# Mutations in a nanobody directed at an XRE-family transcriptional regulator

The site on this Xanthomonadaceae transcriptional regulator, which has an XRE-family helix-turn-helix domain, mixes charged and nonpolar chemistry. Arginines and acidic residues lie among leucine, isoleucine and methionine side chains, so a binder must cover hydrophobic surface without burying charges that have no partner.

Target sequence: MEDMAARIRIARLRAEMTQSQLAGRIGVTRSAVANWEISTRPKPNVANLVSIAIETNVSFEWLALGRGDIELKV

Starting nanobody (VHH) sequence: QVQLAETGGGLVQPGGARTLSCAASESIFRRFAMGWYRQAPGKPRELVAEITSSGRTNYGDSLKGRFTISRDNAANTVNLQMNNLAPEDTALYYCNALGYRRGRVYDYWGQGTQVTVSS

Here is the predicted structure of the unmutated complex.
Amino acid sequence: MEDMAARIRIARLRAEMTQSQLAGRIGVTRSAVANWEISTRPKPNVANLVSIAIETNVSFEWLALGRGDIELKV
Amino acid sequence: QVQLAETGGGLVQPGGARTLSCAASESIFRRFAMGWYRQAPGKPRELVAEITSSGRTNYGDSLKGRFTISRDNAANTVNLQMNNLAPEDTALYYCNALGYRRGRVYDYWGQGTQVTVSS
Repeated sequence: MEDMAARIRIARLRAEMTQSQLAGRIGVTRSAVANWEISTRPKPNVANLVSIAIETNVSFEWLALGRGDIELKV
Repeated sequence: QVQLAETGGGLVQPGGARTLSCAASESIFRRFAMGWYRQAPGKPRELVAEITSSGRTNYGDSLKGRFTISRDNAANTVNLQMNNLAPEDTALYYCNALGYRRGRVYDYWGQGTQVTVSS
């Protein structure tokens, strides 16, 4: 079963980033990113989720809800 | 149903070494990122190592330098070499395969293999 933690990890890996690199880009700790990528841990707030979507160049709707295309429209 | 088969767990003495292996189908192995996670009693699951289909690696903070992840393309396995094991490395180790294909997320987990470090 897919969930947001898996989508966050997909987005990071598609952007070719380590957890430390993503954390640095959006201004959070590496621990925060690591926790977000584990299903049983707290999820990012909306602001951080938007930052993840921007920095990894994926659709916010896909990242947040698992709906629509992962790719942004041009 | 996709199955990931972990092998190589067991009891090991402090300072010892052990290699874990995870077998996957060719289609998963060729296209998905593979990883090892672990969960010790009373602690959250944590990333140990991951390797993309192209071979890019990433390690958990406290594990870099002692653990090495690698791909064996001929055997369709991902291996975790663990050196200088300590009691804090005692955990259930899980293989993971993660991919996004044809609009779908694929996130597969093995059943886990126990590594116990004790004197």

All structures, and every judgment that a mutation strengthens, weakens or preserves binding, come from computation rather than experiment. Residues are numbered sequentially along each chain, not by an antibody scheme. Each design is made from and compared with the parent, the best design up to that point.

In the starting model, binder Glu50 forms salt bridges with target Arg9 and Arg12, binder Arg56 with target Glu16, and binder Asp61 with target Arg30. In CDR3, Leu98 and Tyr100 cover target Ile10.

## L98M/G99R

Predicted binding is weaker with L98M/G99R. In CDR3, methionine lies against target Arg9 and Ile10 just as leucine does, while Arg99 finds no stable partner where glycine grazes Ile10. An unpaired positive charge near an arginine-rich surface may be the cost. The starting design remains the parent.

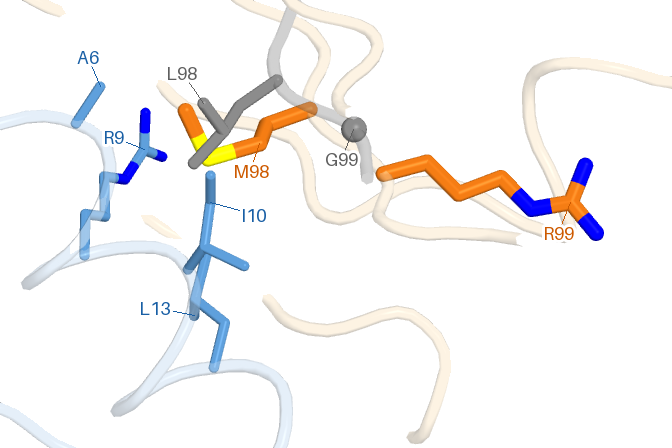
L98M/G99R, with old side chains in gray, new ones in orange, and target Ala6, Arg9, Ile10 and Leu13 in blue. Only one of the repeated predictions is pictured each time, with dashes for its possible hydrogen bonds; the text follows the consensus of the predictions, so the two can differ.

## T52F/L98A

T52F/L98A is predicted to boost binding and becomes the parent. In CDR2, Thr52 only brushes target Leu13, whereas phenylalanine spreads across Leu13, Glu16 and Met17. Ala98 gives up leucine's packing against target Arg9 and Ile10.

The nanobody shifts, bringing its Pro44 against target Ile38 and its Tyr100 against target Arg14, while the salt bridges from binder Glu50 to Arg9 and binder Arg56 to Glu16 break. Nonpolar burial under the new ring plausibly outweighs these losses, although the smaller residue at 98 may also contribute.

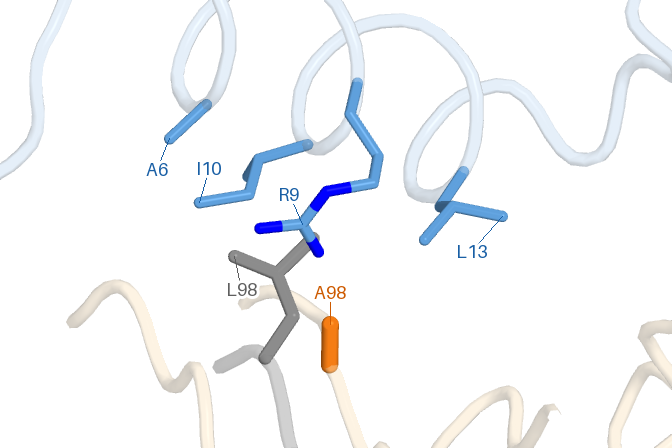
L98A beside target Ala6, Arg9, Ile10 and Leu13.

## F52W/Y59W

Computed binding is essentially unchanged by F52W/Y59W, so the parent is kept. Trp52 preserves phenylalanine's contacts, reaches target Thr18 and donates a hydrogen bond to the Leu13 backbone. At binder position 59, a backbone hydrogen bond to target Arg30 disappears. The larger ring at 52 seems tolerated, though a gain and a loss could be cancelling.

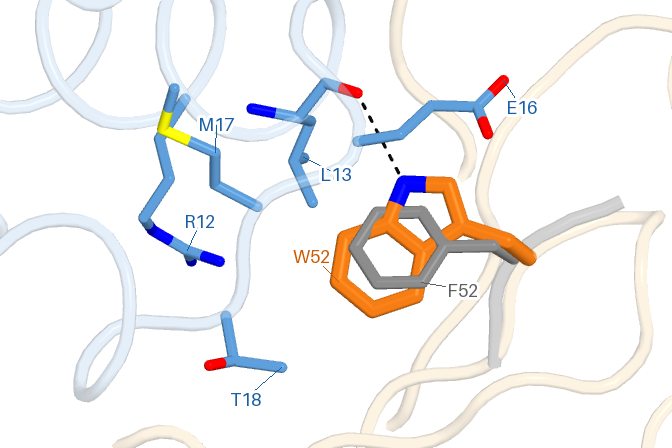
F52W with target Leu13, Glu16, Met17 and Thr18.

## T57K/Y100P

With T57K/Y100P, computed binding goes down sharply. Binder residue 57 only skims target Thr18 in either form. Tyr100, however, rests against target Arg14, Ile70 and Glu71 and hydrogen-bonds to Glu71, and proline keeps none of this. Losing the ring, perhaps together with a distortion of CDR3, is the likelier cause.

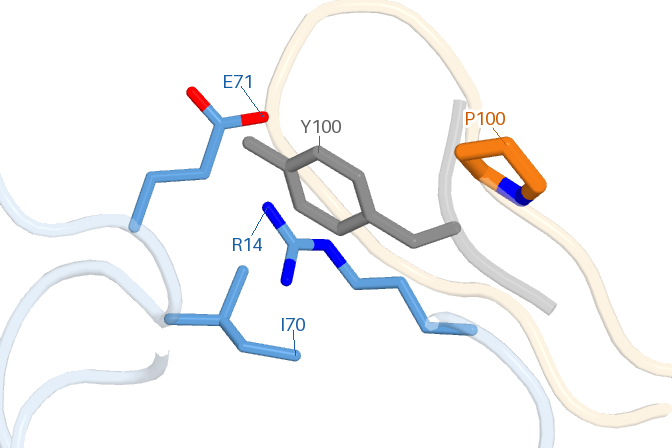
Y100P near target Arg14, Ile70 and Glu71.

## F52G/N58Y

Predicted binding is far weaker for F52G/N58Y. Gly52 vacates target Leu13, Glu16 and Met17, and the nanobody settles into a different pose in which its Tyr58 covers them. The hydrogen bond from binder Asn58 to target Arg30 is lost, as is the contact of binder Tyr37 with target Arg9. A ring supplied from position 58 apparently cannot stand in for one at 52.

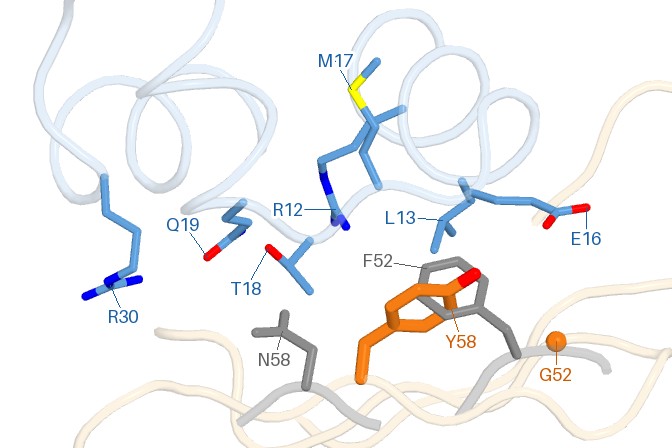
F52G/N58Y with target Leu13, Glu16, Met17, Thr18 and Arg30.

## F52L/Y100R

The F52L/Y100R design is predicted to diminish binding. Leu52 still meets target Glu16 and Met17 but no longer covers Leu13. Arg100 forms a salt bridge with target Glu71, yet also sits close to the positive charge of target Arg14. Reduced nonpolar coverage and charge repulsion may both outweigh the new ion pair.

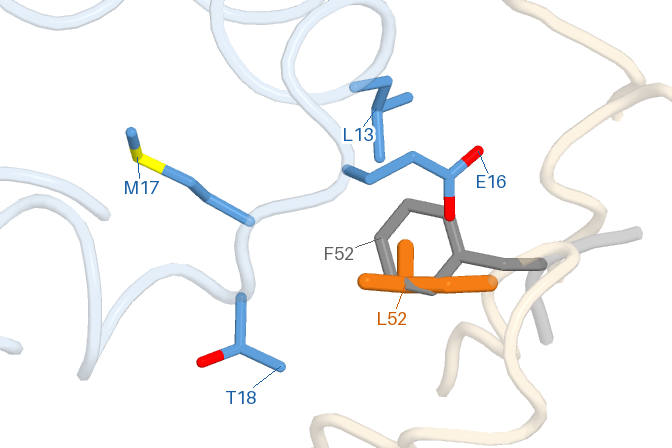
F52L beside target Leu13, Glu16, Met17 and Thr18.

## Y100F/V105E

Y100F/V105E makes predicted binding much weaker. The complex cannot be modelled reliably, so the new contacts are unknown. In the parent, Tyr100 hydrogen-bonds to target Glu71 and Val105 nestles against target Ile10 and Ile70. Phenylalanine lacks the hydroxyl, and a carboxylate between isoleucines would probably be costly to bury.

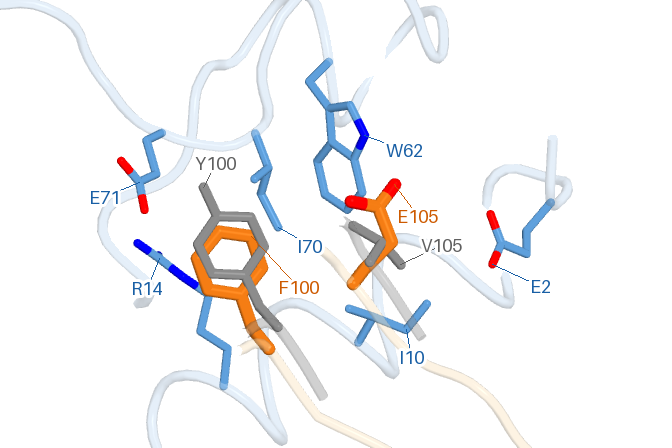
Y100F/V105E with target Ile10, Arg14, Trp62, Ile70 and Glu71.

## F52W/A98Y

Computed binding drops steeply with F52W/A98Y. Trp52 covers the same target residues as phenylalanine. Tyr98 presses against target Ile10, Leu13 and Arg14, where alanine makes little contact, and binder Asp107 loses its hold on Ile10. Because F52W is tolerated alongside Y59W, crowding by the tyrosine is the more likely problem, despite its added contacts.

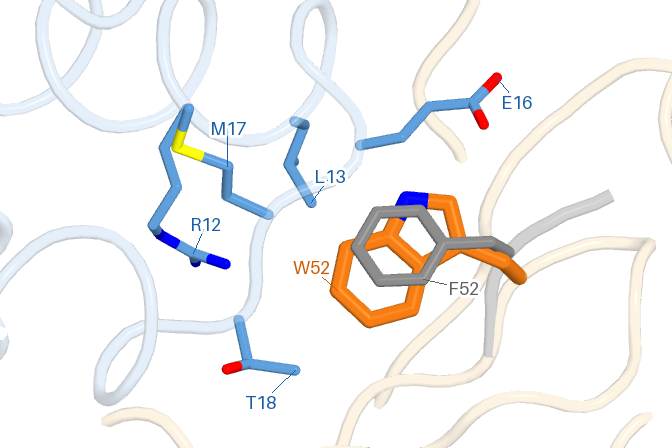
F52W among target Arg12, Leu13, Glu16, Met17 and Thr18.

## S53G/D107F

S53G/D107F is predicted to diminish binding greatly, and no dependable binding geometry emerges. In the parent, Ser53 is at the fringe of target Glu16, whereas Asp107 of CDR3 forms a salt bridge with target Arg9 and contacts Ile10. Phenylalanine cannot balance the arginine's charge, a plausible explanation, though glycine could also loosen CDR2.

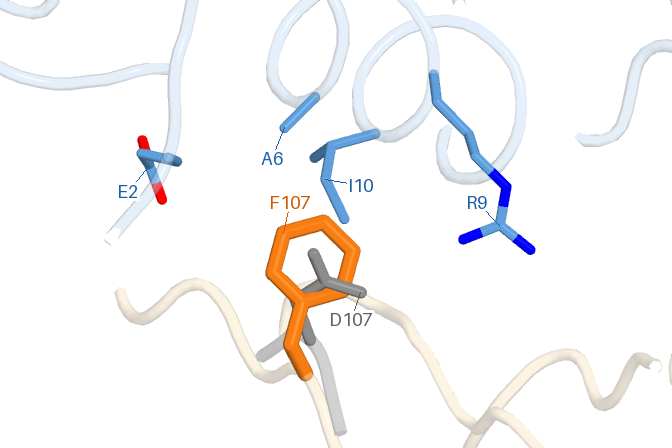
D107F near target Glu2, Ala6, Arg9 and Ile10.

## F52A/D107G

For F52A/D107G, predicted binding is far weaker. Neither small residue keeps a lasting contact, so the ring over target Leu13, Glu16 and Met17 and the aspartate's salt bridge to target Arg9 vanish together. Binder Glu50 and Tyr37 form polar bonds with Arg9 instead, apparently without making up the difference.

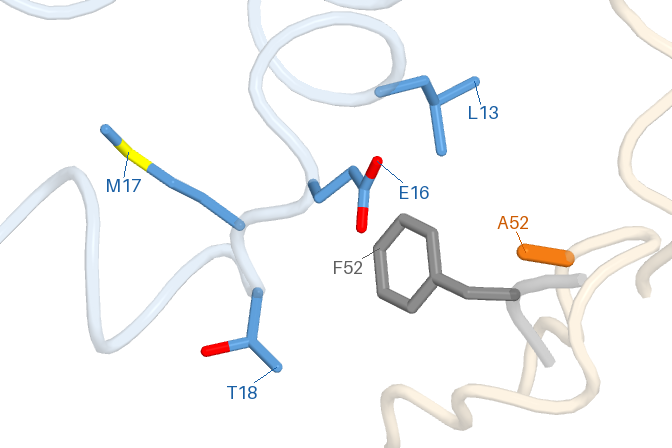
F52A with target Leu13, Glu16, Met17 and Thr18.

## S53A/G103R

Computed binding goes up with S53A/G103R, and both mutations are carried forward. Where Ser53 scarcely reaches target Glu16, the backbone of Ala53 hydrogen-bonds to it, joined by the backbone and side chain of binder Ser54. Binder Phe52 extends to target Thr18. Arg103, replacing a glycine with no stable contact, lightly meets target Asp69, while binder Tyr100 loses its contact with target Arg14 and its hydrogen bond to Glu71.

A better fit of CDR2 around the glutamate may explain the gain, possibly helped by attraction between the new arginine and the acidic target loop.

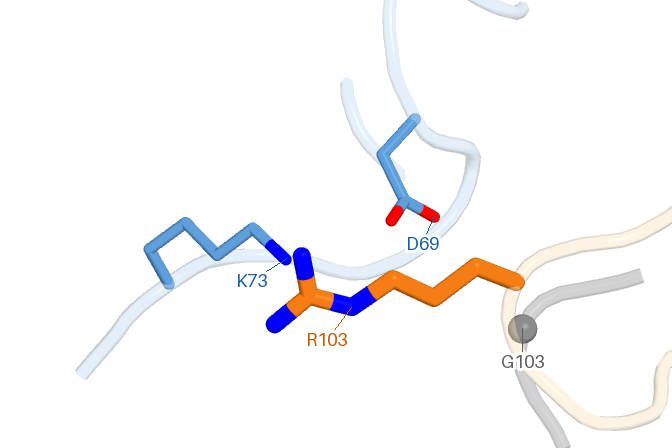
G103R near target Asp69 and Lys73.

## F52N/S54R

F52N/S54R weakens predicted binding relative to the new parent. Asn52 abandons the target stretch of Leu13, Glu16, Met17 and Thr18. Arg54 exchanges serine's hydrogen bonds to target Glu16 for a salt bridge, which may offset only part of the loss of the ring.

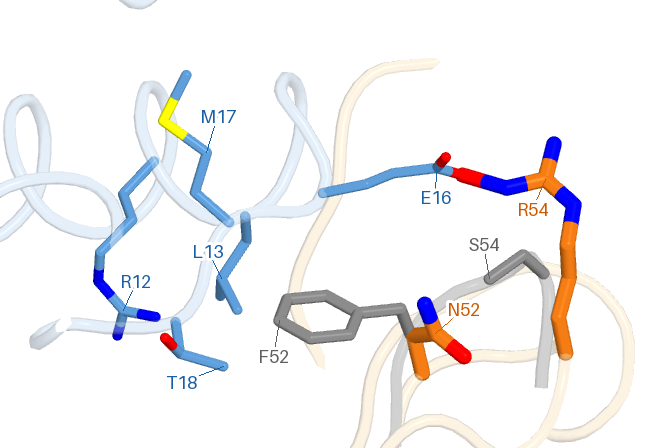
F52N/S54R beside target Leu13, Glu16, Met17 and Thr18.

## Y100F/R103Q

A large fall in computed binding follows Y100F/R103Q. In this parent, Tyr100 hydrogen-bonds to target Asp69. Phenylalanine cannot, although it stays against target Ile70 and Glu71 and adds Arg14. Gln103 trades a glancing contact with Asp69 for one with Glu71. Since the packing survives, the acidic loop appears to favor the hydroxyl, the positive charge or both.

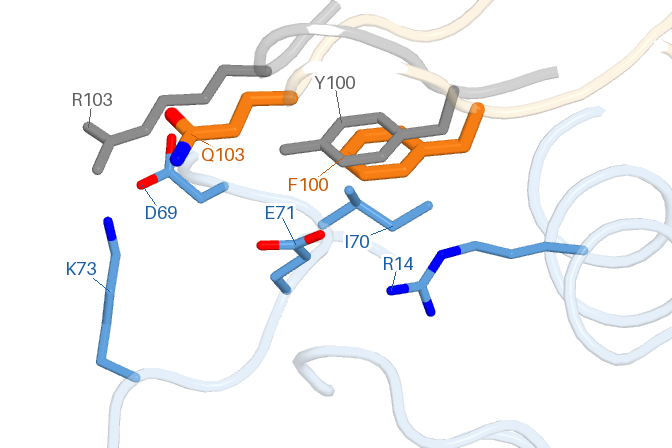
Y100F/R103Q with target Arg14, Asp69, Ile70 and Glu71.

## S54T/R103K

Predicted binding is weaker with S54T/R103K. Thr54 retains a side-chain hydrogen bond to target Glu16 but loses the backbone one, perhaps because its branched side chain alters the loop. Lys103 makes the same marginal contact with target Asp69 as arginine. The contacts point toward position 54 without isolating it.

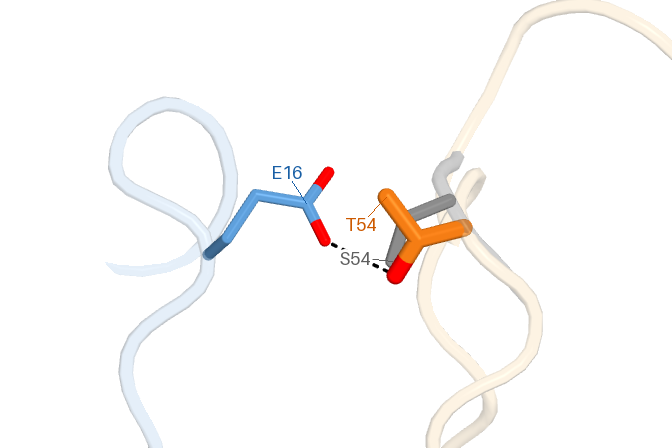
S54T beside target Glu16.

## A33V/F52P

A33V/F52P is predicted to diminish binding severely. In CDR1, valine contacts target Leu13 as alanine does. Pro52 loses all of phenylalanine's contacts, and the hydrogen bonds from binder Ser54 and Arg56 to target Glu16 go too. This suggests that proline disturbs CDR2 in addition to removing the ring.

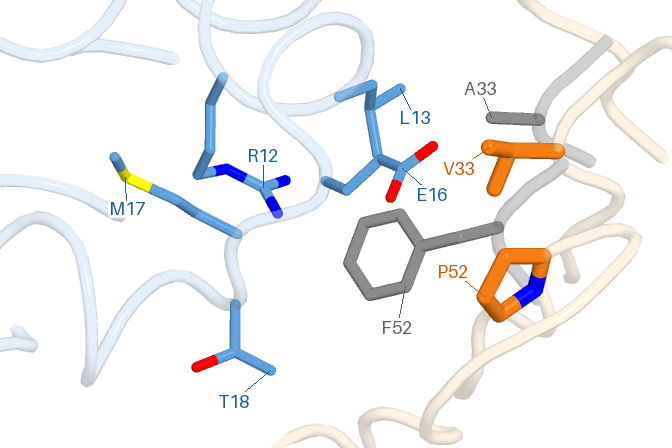
A33V/F52P with target Arg12, Leu13, Glu16, Met17 and Thr18.

## M34W/Y59Q

With M34W/Y59Q, predicted binding is stronger, and this design becomes the parent. Neither binder position contacts the target consistently, before or after mutation. The only addition is framework Leu47 settling against target Gln19. The contacts do not really explain the gain, which may arise indirectly through the shape of the nanobody.

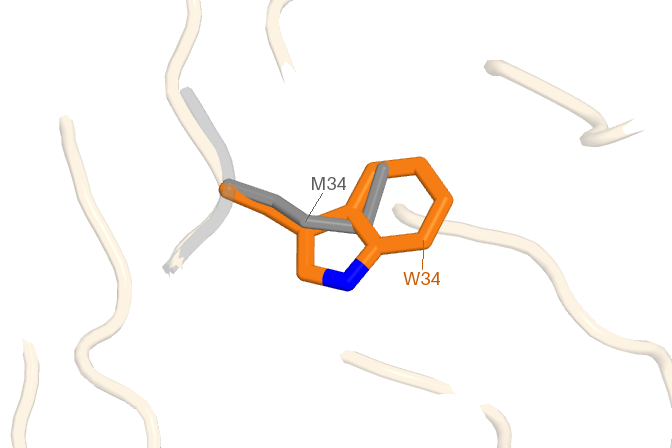
M34W, with no target residue near enough to be drawn.

## Y100H/D107G

Computed binding goes down markedly for Y100H/D107G. His100 hydrogen-bonds to target Arg14 and lies against it, but leaves Ile70 and Glu71, which tyrosine covers. Gly107 forfeits the salt bridge to target Arg9 and the contact with Ile10, and framework Tyr37 and Trp109 also part from Arg9. The aspartate may help hold that arginine against these rings.

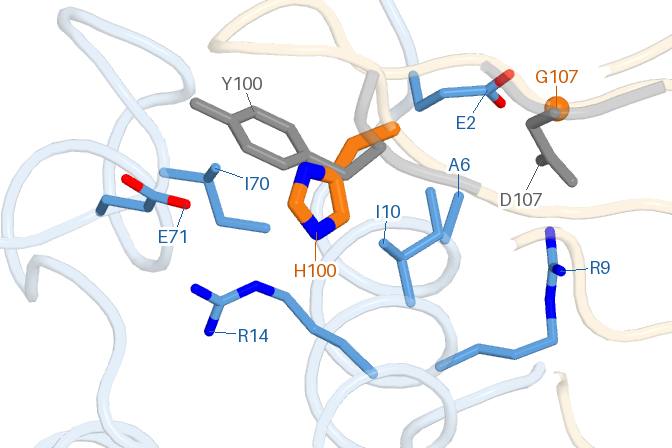
Y100H/D107G with target Arg9, Ile10, Arg14, Ile70 and Glu71.

## A33I/F52H

A33I/F52H leaves predicted binding much weaker. Ile33 maintains alanine's contact with target Leu13, but His52 only grazes Leu13 and Glu16. Binder Ser54 loses its backbone hydrogen bond to Glu16, and framework contacts from Tyr37 and Leu47 lapse. Histidine may be too polar to replace phenylalanine, or the bulk of isoleucine may hold the surfaces apart.

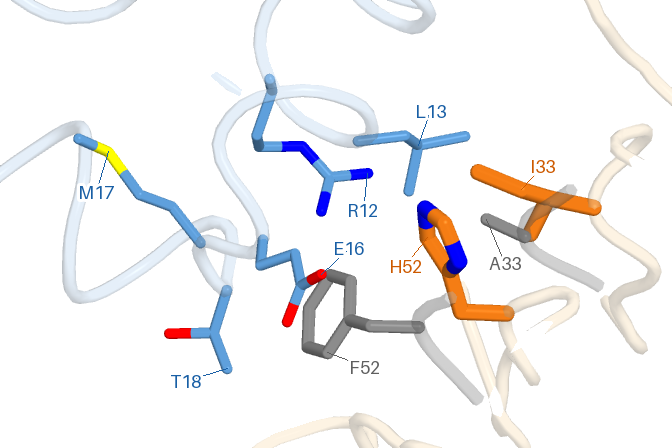
A33I/F52H beside target Leu13, Glu16, Met17 and Thr18.

## F52W/D107E

The F52W/D107E design shows a large decline in computed binding. Trp52 covers the same target residues as phenylalanine and again bonds to the Leu13 backbone. Glu107 keeps the salt bridge to target Arg9 but loses Ile10. Elsewhere, binder Pro44 leaves target Ile38, binder Tyr100 leaves target Glu71, and binder Ser54 loses its backbone bond to Glu16. Given the earlier tolerance of tryptophan, the longer acid is the main suspect, although the parent has changed since then.

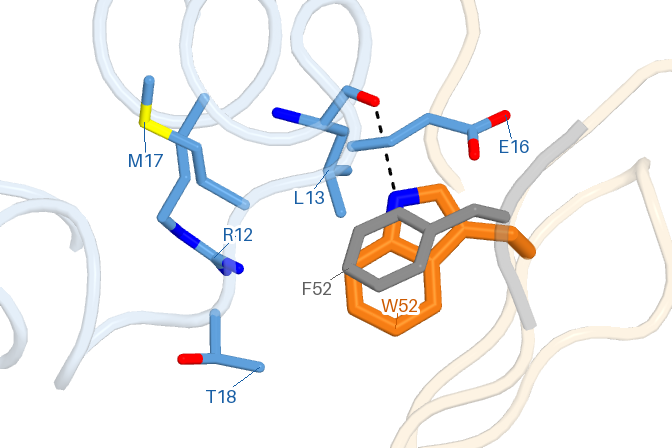
F52W with target Arg12, Leu13, Glu16, Met17 and Thr18.

## The final design: M34W/T52F/S53A/Y59Q/L98A/G103R

The best design overall combines T52F/L98A, S53A/G103R and M34W/Y59Q. Its predicted binding is far stronger than that of the starting nanobody, and its interface is modelled with confidence.

Final sequence: QVQLAETGGGLVQPGGARTLSCAASESIFRRFAWGWYRQAPGKPRELVAEIFASGRTNQGDSLKGRFTISRDNAANTVNLQMNNLAPEDTALYYCNAAGYRRRRVYDYWGQGTQVTVSS

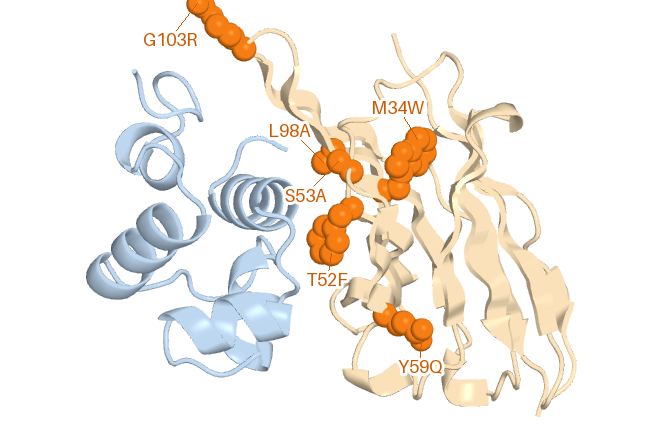
The final complex, with the target in pale blue, the binder in pale orange and side chains that differ from the start as orange spheres.

Because the mutations come in pairs, preferences at single positions are inferences. In CDR2, the predictions favor phenylalanine at binder position 52, lying across target Leu13, Glu16, Met17 and Thr18. Tryptophan is tolerated in one pairing, while every design that replaces phenylalanine with something smaller or more polar fares worse. Next to it, the small binder residues Ala53 and Ser54 supply hydrogen bonds to target Glu16.

In CDR3, the predictions favor Asp107 opposite target Arg9, which is also held by binder Tyr37, Asn96 and Trp109. They favor Tyr100 and Arg103 by the target loop from Asp69 to Glu71, nonpolar Val105 against target Ile10 and Ile70, and a small residue at 98. Binder Glu50 and Asp61, never mutated here, balance target Arg12 and Arg30.

The changes to avoid, by these predictions, are removing the nonpolar ring at binder position 52, replacing Tyr100 or Asp107 even conservatively, adding bulk at 98 and placing an acidic side chain at 105.